A helical minibinder for 5-carboxymethyl-2-hydroxymuconate isomerase

The target, an isomerase from Alphaproteobacteria, had this sequence: MPHLSLEISDNIAARIDVQELCVRLHEVMVKSGVFPLGGIRVRAHLVSNYVIADAETENGFIDMVLRMGAGRSLADRKMAGQQIFDAATAYLAPLFQKPHFALSFEIRDIDPELSWKKNSIHARLGH

The starting binder, 84 residues long, was: SREEIIEEIRTLERQLEDAQEDLRDFKYQLAILRIEIARDPEKAEELREIMRRVERQIGDEEEEIRRLKRELEAARRELERLNQ

In silico complex, binder last:
Amino acid sequence: MPHLSLEISDNIAARIDVQELCVRLHEVMVKSGVFPLGGIRVRAHLVSNYVIADAETENGFIDMVLRMGAGRSLADRKMAGQQIFDAATAYLAPLFQKPHFALSFEIRDIDPELSWKKNSIHARLGH
Amino acid sequence: SREEIIEEIRTLERQLEDAQEDLRDFKYQLAILRIEIARDPEKAEELREIMRRVERQIGDEEEEIRRLKRELEAARRELERLNQ
């Protein structure tokens, strides 16, 4: 049940194709080979109220959090995390040309004792 | 207590269902990768790397499923003992 969630300041969202970023990150997650396909979800939330660092109005951010099941090894989590971050930095490279952009990414484990799901997509994938 | 064992059983059943769904997904992904290799030999090395990772996930899921089944059976036996 891997959820990649992006929070994007509106000033950054206006300068990129947010849907294309989501598509590229989904492709990376599929190609990593460590995520069950039917559980992958990539989504972006646009943020209209923010103050960043020294409060300059040109400052913008993308914050990414991957929530995933605890059953993947630390090595797999590190490999997939690096692949996701590299893909994001590659797509977002123009934004780093000026010193007003912050990108962050972390992985969090989903507690298997506090997780409930019902996902009909799995059955459609040819099982 | 009896209630604690019932909750443990419910938790293990959810975890087992989740692991079985993930295993089915990974097996589907492996099947698709085999088709892609046959259709695009130029990408075969890249696709085989992905396949090796998916195969490792399948092995890990199968091991997890075996562990969960053992724990579930033990918890069910303990509940039966308490109900006697």

The site centered on target residues Lys31 to Gly39, with Arg72 and Asp76 on one side and the stretch from Pro112 to Gly126 on the other. The binder laid two helices across it. All structures and binding effects here were computed, and none has been tested experimentally. Each round made a pair of swaps in the template, the best design up to that point.

Round 1 made p.Glu49Arg and p.Glu61Asp, which together appeared binding-neutral in the model. Position 49, on the second helix, had no lasting target contact either way. The shorter Asp61 kept the salt bridge to target Arg72, and binder Asp22 gained one to the same arginine. The template was unchanged.

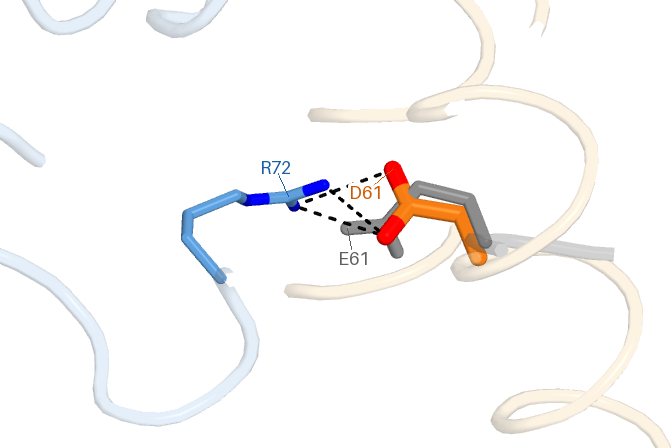
The p.Glu61Asp swap by target Arg72, with the old side chain gray, the new one orange and target residues blue. Only one of the repeated predictions is pictured each time, with dashes for its possible hydrogen bonds; the text counts only contacts that most of the models share.

In round 2, p.Glu21Lys with p.Phe26Leu made for a far worse predicted binder and was dropped. On the first helix, Glu21 had rested against target His122, and Phe26 against Val34, Phe35, Pro36 and Arg72. The variant could not be placed reliably, so either the charge reversal or the lost ring could have been responsible.

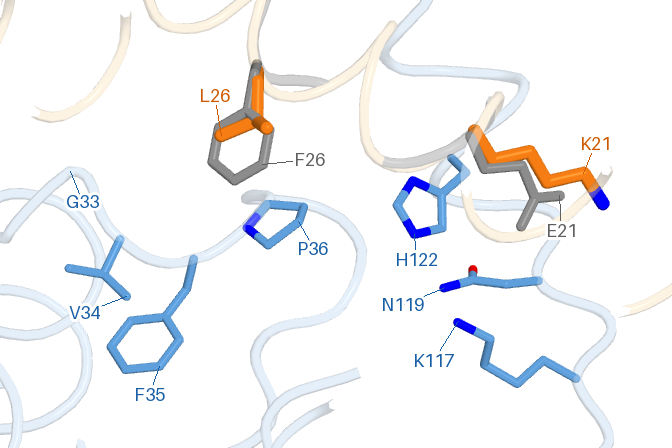
The p.Phe26Leu and p.Glu21Lys swaps with target Gly33 to Pro36, Lys117 and His122.

Round 3 applied p.Arg53Asn and p.Asp60Ile, predicted to benefit binding. Asn53 kept the arginine's contact with target Gly33 and its hydrogen bond to the Ser32 backbone, but gave up the bond to Lys31. Asp60 had sat near the like-charged target Asp76, whereas Ile60 merely grazed Gly71 and Arg72. Relief of that repulsion plausibly helped, although neither swap was tested alone. This became the template.

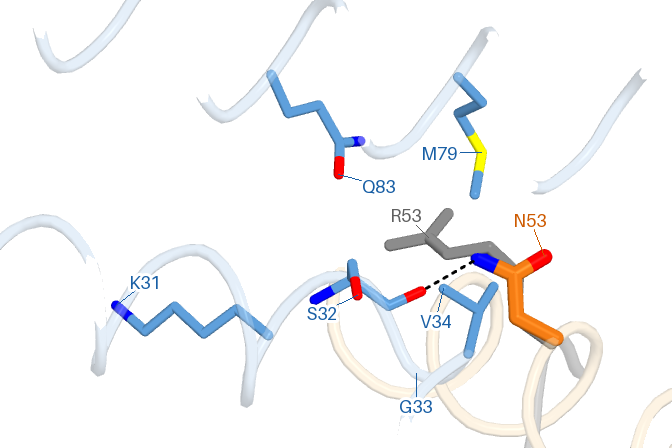
The p.Arg53Asn swap with target Lys31 to Val34, Met79 and Gln83.

Taken together, round 4's p.Arg56His and p.Glu61Met appeared to disfavor binding in the model. His56 reduced the salt bridge with target Asp76 to a hydrogen bond, and Met61 lost hold of Arg72. Giving up both charge pairs probably cost the design, and the template stood.

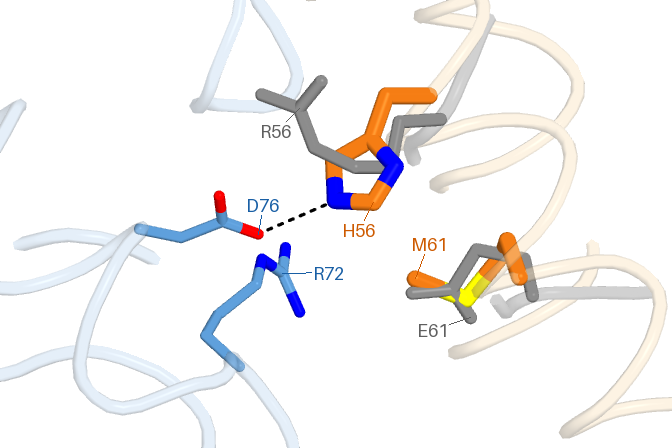
The p.Arg56His and p.Glu61Met swaps opposite target Arg72 and Asp76.

In round 5, p.Arg56Gln with p.Glu61Asp left predicted binding about the same and was not kept. Gln56 hardly reached target Asp76, while Asp61 still paired with Arg72. Binder Arg14 gained backbone hydrogen bonds to the target as Gln15 lost one. The bridge from position 56 therefore seemed dispensable here.

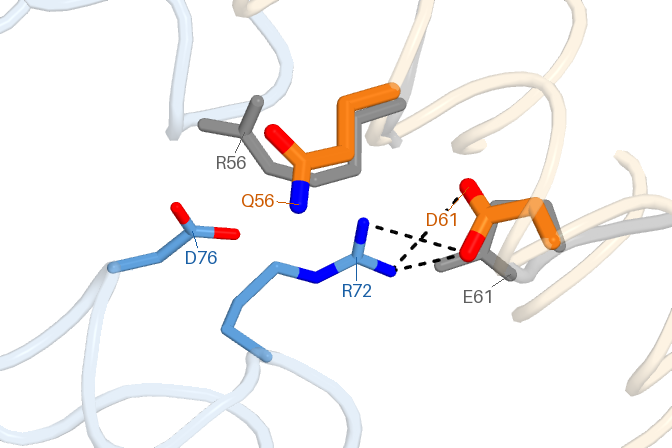
The p.Arg56Gln and p.Glu61Asp swaps opposite target Arg72 and Asp76.

Round 6 applied p.Asn53Tyr and p.Glu61Gln, predicted to be detrimental. Tyr53 lay against target Gly33 and Met79 but lacked the hydrogen bond to Ser32, and Gln61 offered Arg72 only a neutral hydrogen bond. As in round 4, a setback accompanied loss of the charge at 61, though the tyrosine may have contributed. Both were discarded.

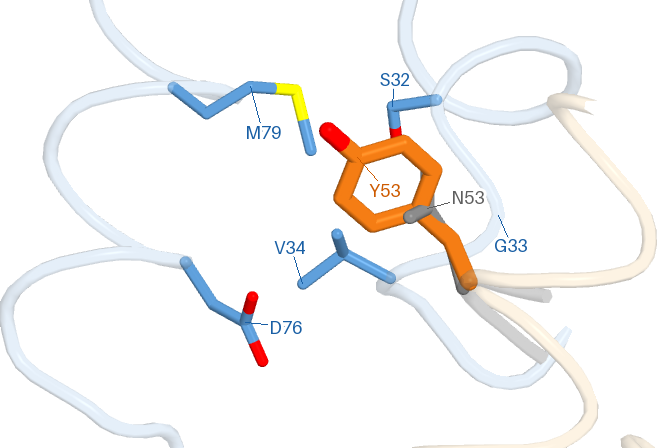
The p.Asn53Tyr swap with target Ser32 to Val34, Asp76 and Met79.

Round 7 paired p.Asp25Glu with p.Ile50Gly, which appeared to disfavor modeled binding strongly. Glu25 preserved the aspartate's hydrogen bonds to target Gly38 and His122 and also touched Leu37, which binder Tyr28 no longer did. Gly50 gave up the isoleucine's packing against target Lys31, although binder Glu46 gained a salt bridge there. Crowding at 25 or a helix loosened by glycine could explain the drop. The template stayed.

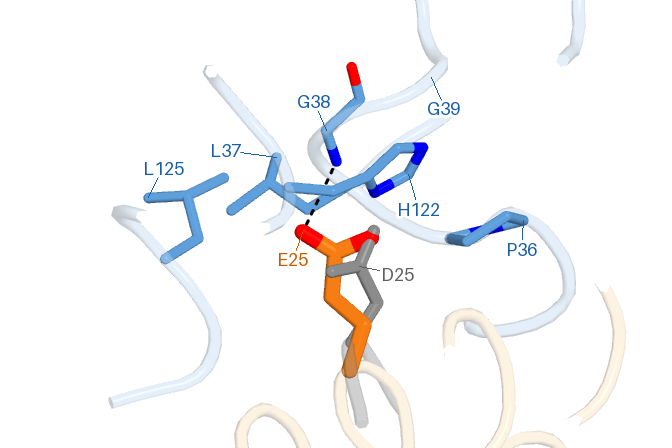
The p.Asp25Glu swap among target Pro36 to Gly39, His122 and Leu125.

In round 8, p.Arg14Tyr with p.Phe26Arg made for a much poorer predicted binder and was rejected. Arg14 had leaned on target Trp116, and Phe26 on Val34 through Pro36. No dependable binding geometry emerged. A charged side chain would suit that nonpolar patch badly, but the swap at 14 clouded the attribution.

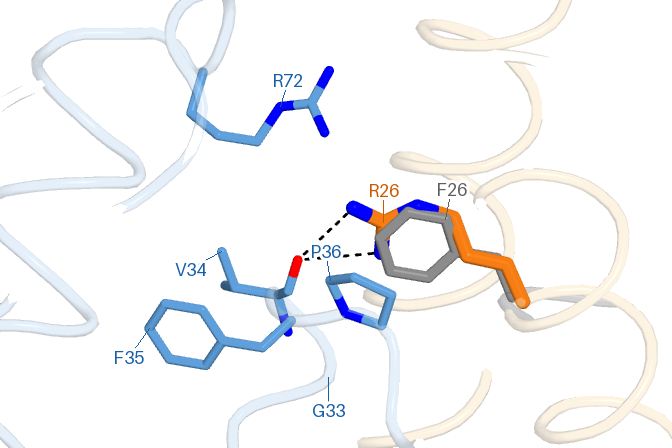
The p.Phe26Arg swap with target Gly33 to Pro36 and Arg72.

Round 9 applied p.Tyr28Phe and p.Ile60Thr, predicted to be neutral and not retained. Phe28 still covered target Leu37 and Leu125 while losing Gly126, so the hydroxyl seemed unnecessary. Thr60 skimmed Gly71 and Arg72 just as isoleucine had, suggesting that being uncharged mattered more there than being hydrophobic.

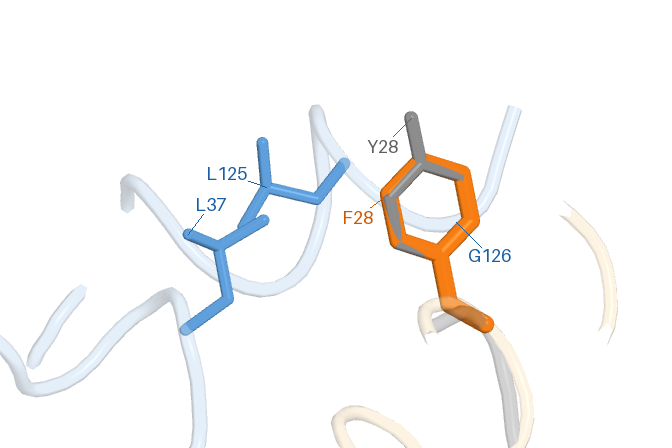
The p.Tyr28Phe swap with target Leu37, Leu125 and Gly126.

Together, round 10's p.Arg14Val and p.Phe26Ile appeared highly unfavorable for predicted binding, and the template stood. The swaps replaced the side chains lying on target Trp116 and on Val34 through Pro36, and the binder's placement again became uncertain. Every replacement of Phe26 had now fared badly, even nonpolar ones, hinting that its broad ring mattered, though each had come with another swap.

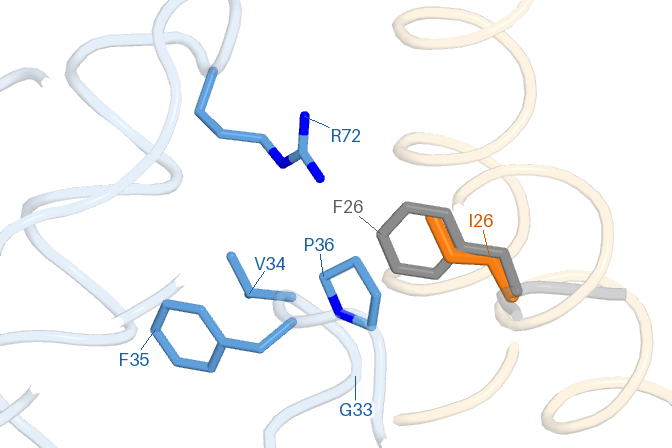
The p.Phe26Ile swap with target Gly33 to Pro36 and Arg72.

In round 11, p.Asp22Asn with p.Glu61Asp made for a better predicted binder and became the template. Asn22 sat on target Pro36 as the aspartate had, Asp61 held the Arg72 bridge, and binder Arg14 gained hydrogen bonds to the Glu113 and Ser115 backbone. Asp61 had featured in two neutral rounds, pointing tentatively to Asn22, whose amide may be easier to bury against proline than a charge.

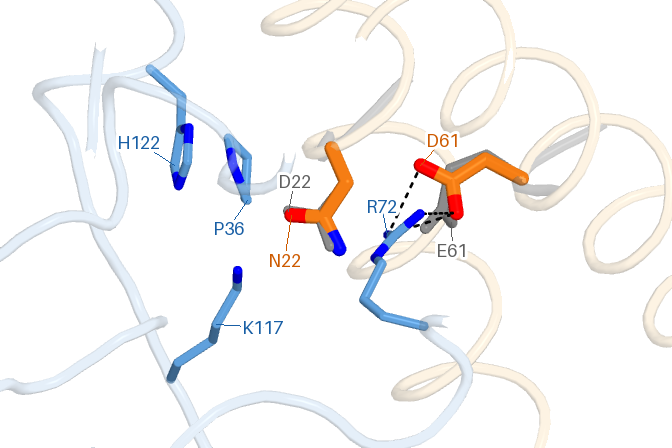
The p.Asp22Asn and p.Glu61Asp swaps with target Pro36, Arg72, Lys117 and His122.

Round 12 applied p.Glu8Arg and p.Asp18Glu, with no appreciable predicted effect. Position 8 stayed clear of the target. Glu18 still lay against target Lys117 but lost the aspartate's salt bridge, apparently at little cost. Neither was kept.

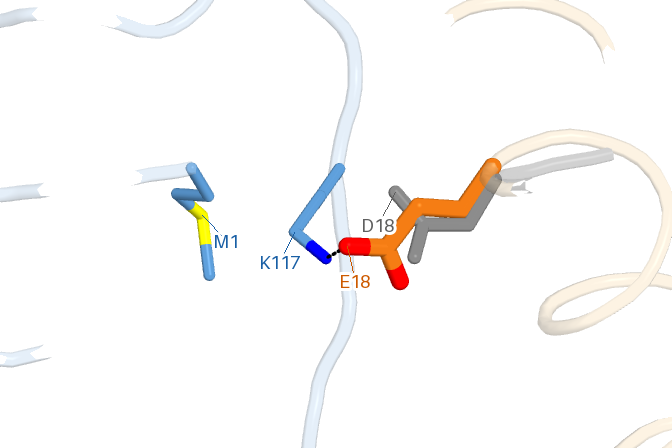
The p.Asp18Glu swap with target Met1 and Lys117.

Round 13's p.Ile37Leu and p.Glu45Val appeared binding-neutral in the model. Neither binder position engaged the target before or after, and a new salt bridge from binder Glu46 to target Lys31 brought no evident gain. The template remained.

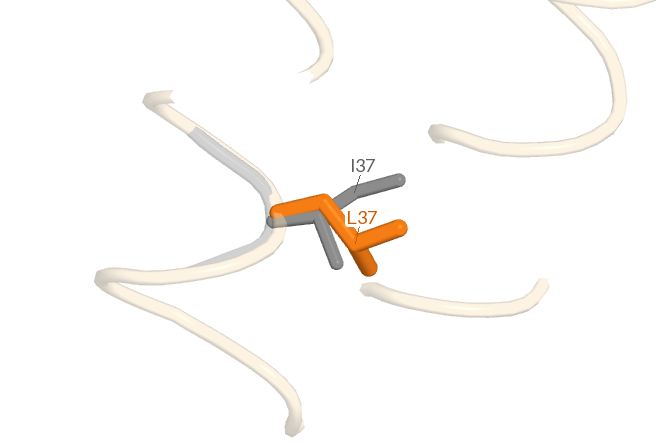
The p.Ile37Leu swap, with no target residue near enough to draw.

In round 14, p.Asn22Glu with p.Arg56Tyr made for a far weaker predicted binder and was set aside. Glu22 stayed on target Pro36 and added a salt bridge to Arg72, while Tyr56 lost the bridge to Asp76 and scarcely touched it. Glutamine had shed that bridge harmlessly, so the bulky ring or the renewed charge at 22 seemed likelier causes.

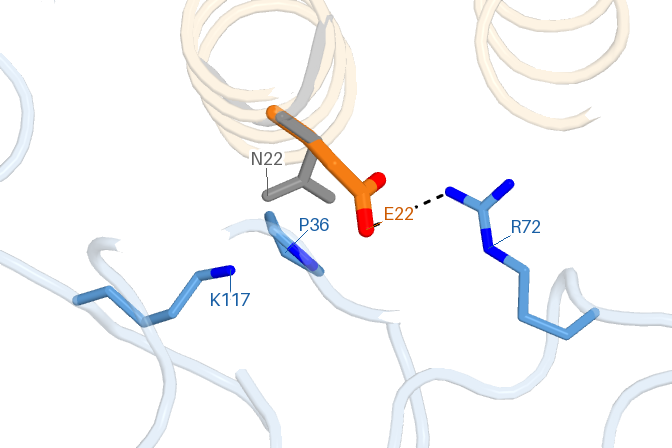
The p.Asn22Glu swap with target Pro36, Arg72 and Lys117.

Round 15 applied p.Arg24Gly and p.Arg39Gln, predicted to be neutral for binding. These first-helix positions had no persistent target contact with either side chain, which probably explained their tolerance. The template was unchanged.

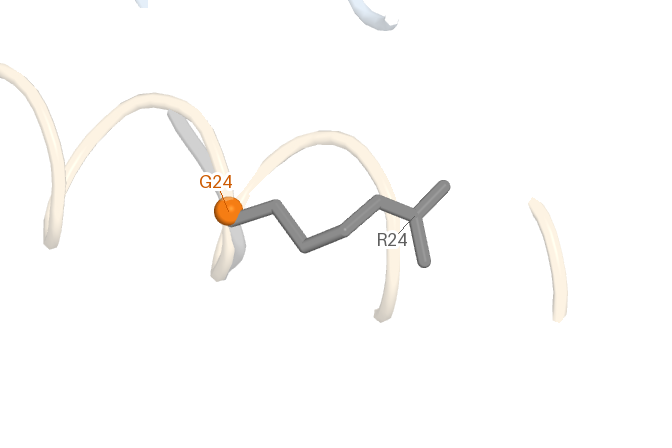
The p.Arg24Gly swap, with no target residue within drawing range.

Taken together, round 16's p.Asp18Glu and p.Arg66Pro appeared to leave modeled binding level and were not adopted. Glu18 again touched target Lys117 without a salt bridge, and position 66 remained off the interface. Proline usually disrupts a helix, so this said little about the stability of the fold.

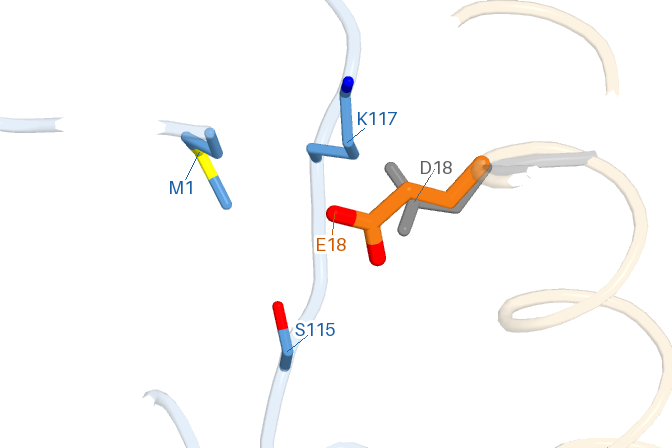
The p.Asp18Glu swap with target Met1, Ser115 and Lys117.

In round 17, p.Tyr28Leu with p.Gln29Trp made for a far worse predicted binder and was rejected. Leu28 touched only target Leu125, losing Leu37 and Gly126. Trp29 met Val30 but forfeited the glutamine's hydrogen bonds to the Phe35 and Leu37 backbone. Both positions thus let go of Leu37, a likely reason for the loss.

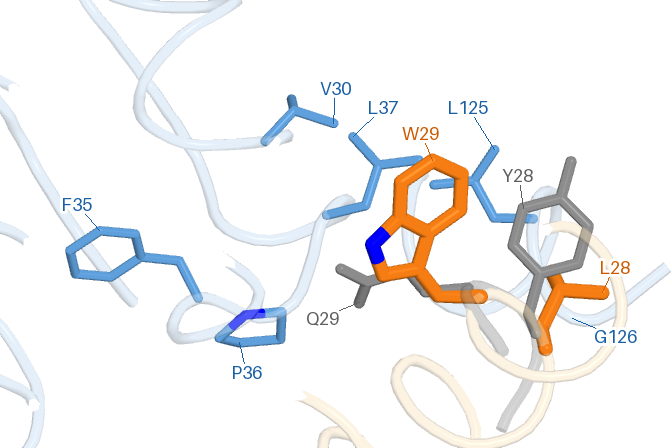
The p.Gln29Trp and p.Tyr28Leu swaps with target Val30, Phe35 to Leu37, Leu125 and Gly126.

The best design was the round 11 template, carrying p.Asp22Asn, p.Arg53Asn, p.Asp60Ile and p.Glu61Asp. It was predicted to bind far better than the start, with a confidently modeled interface.

Its sequence was: SREEIIEEIRTLERQLEDAQENLRDFKYQLAILRIEIARDPEKAEELREIMRNVERQIGIDEEEIRRLKRELEAARRELERLNQ

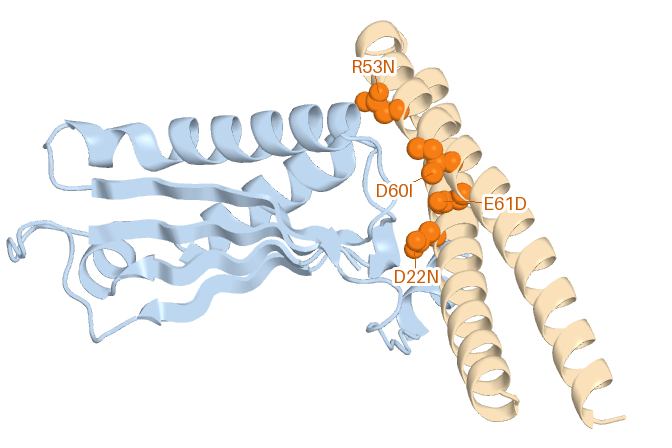
The final complex, with the target pale blue, the binder pale orange and the changed side chains as orange spheres.

With the caution that swaps always came in pairs, the predictions favored a first helix closely fitted to target Val34 through Gly38. That meant phenylalanine at binder position 26, an aromatic ring at 28 over Leu37 and Leu125, and Gln29 and Asp25 bonding to the exposed target backbone. Neutral Asn22 suited Pro36, and Arg14 was best left beside Trp116.

On the second helix, they favored Ile50 against target Lys31, Asn53 bonding to Ser32, an uncharged residue at 60 near Asp76, and an acid at 61 for Arg72. Position 56 accepted arginine or glutamine. The changes to avoid were replacing Phe26 or Gln29, removing the charge at 61, lengthening Asp25, putting glycine at 50 or putting rings at 53 or 56. Extra salt bridges were no guarantee of better predicted binding, and swaps away from the interface offered no evident gain.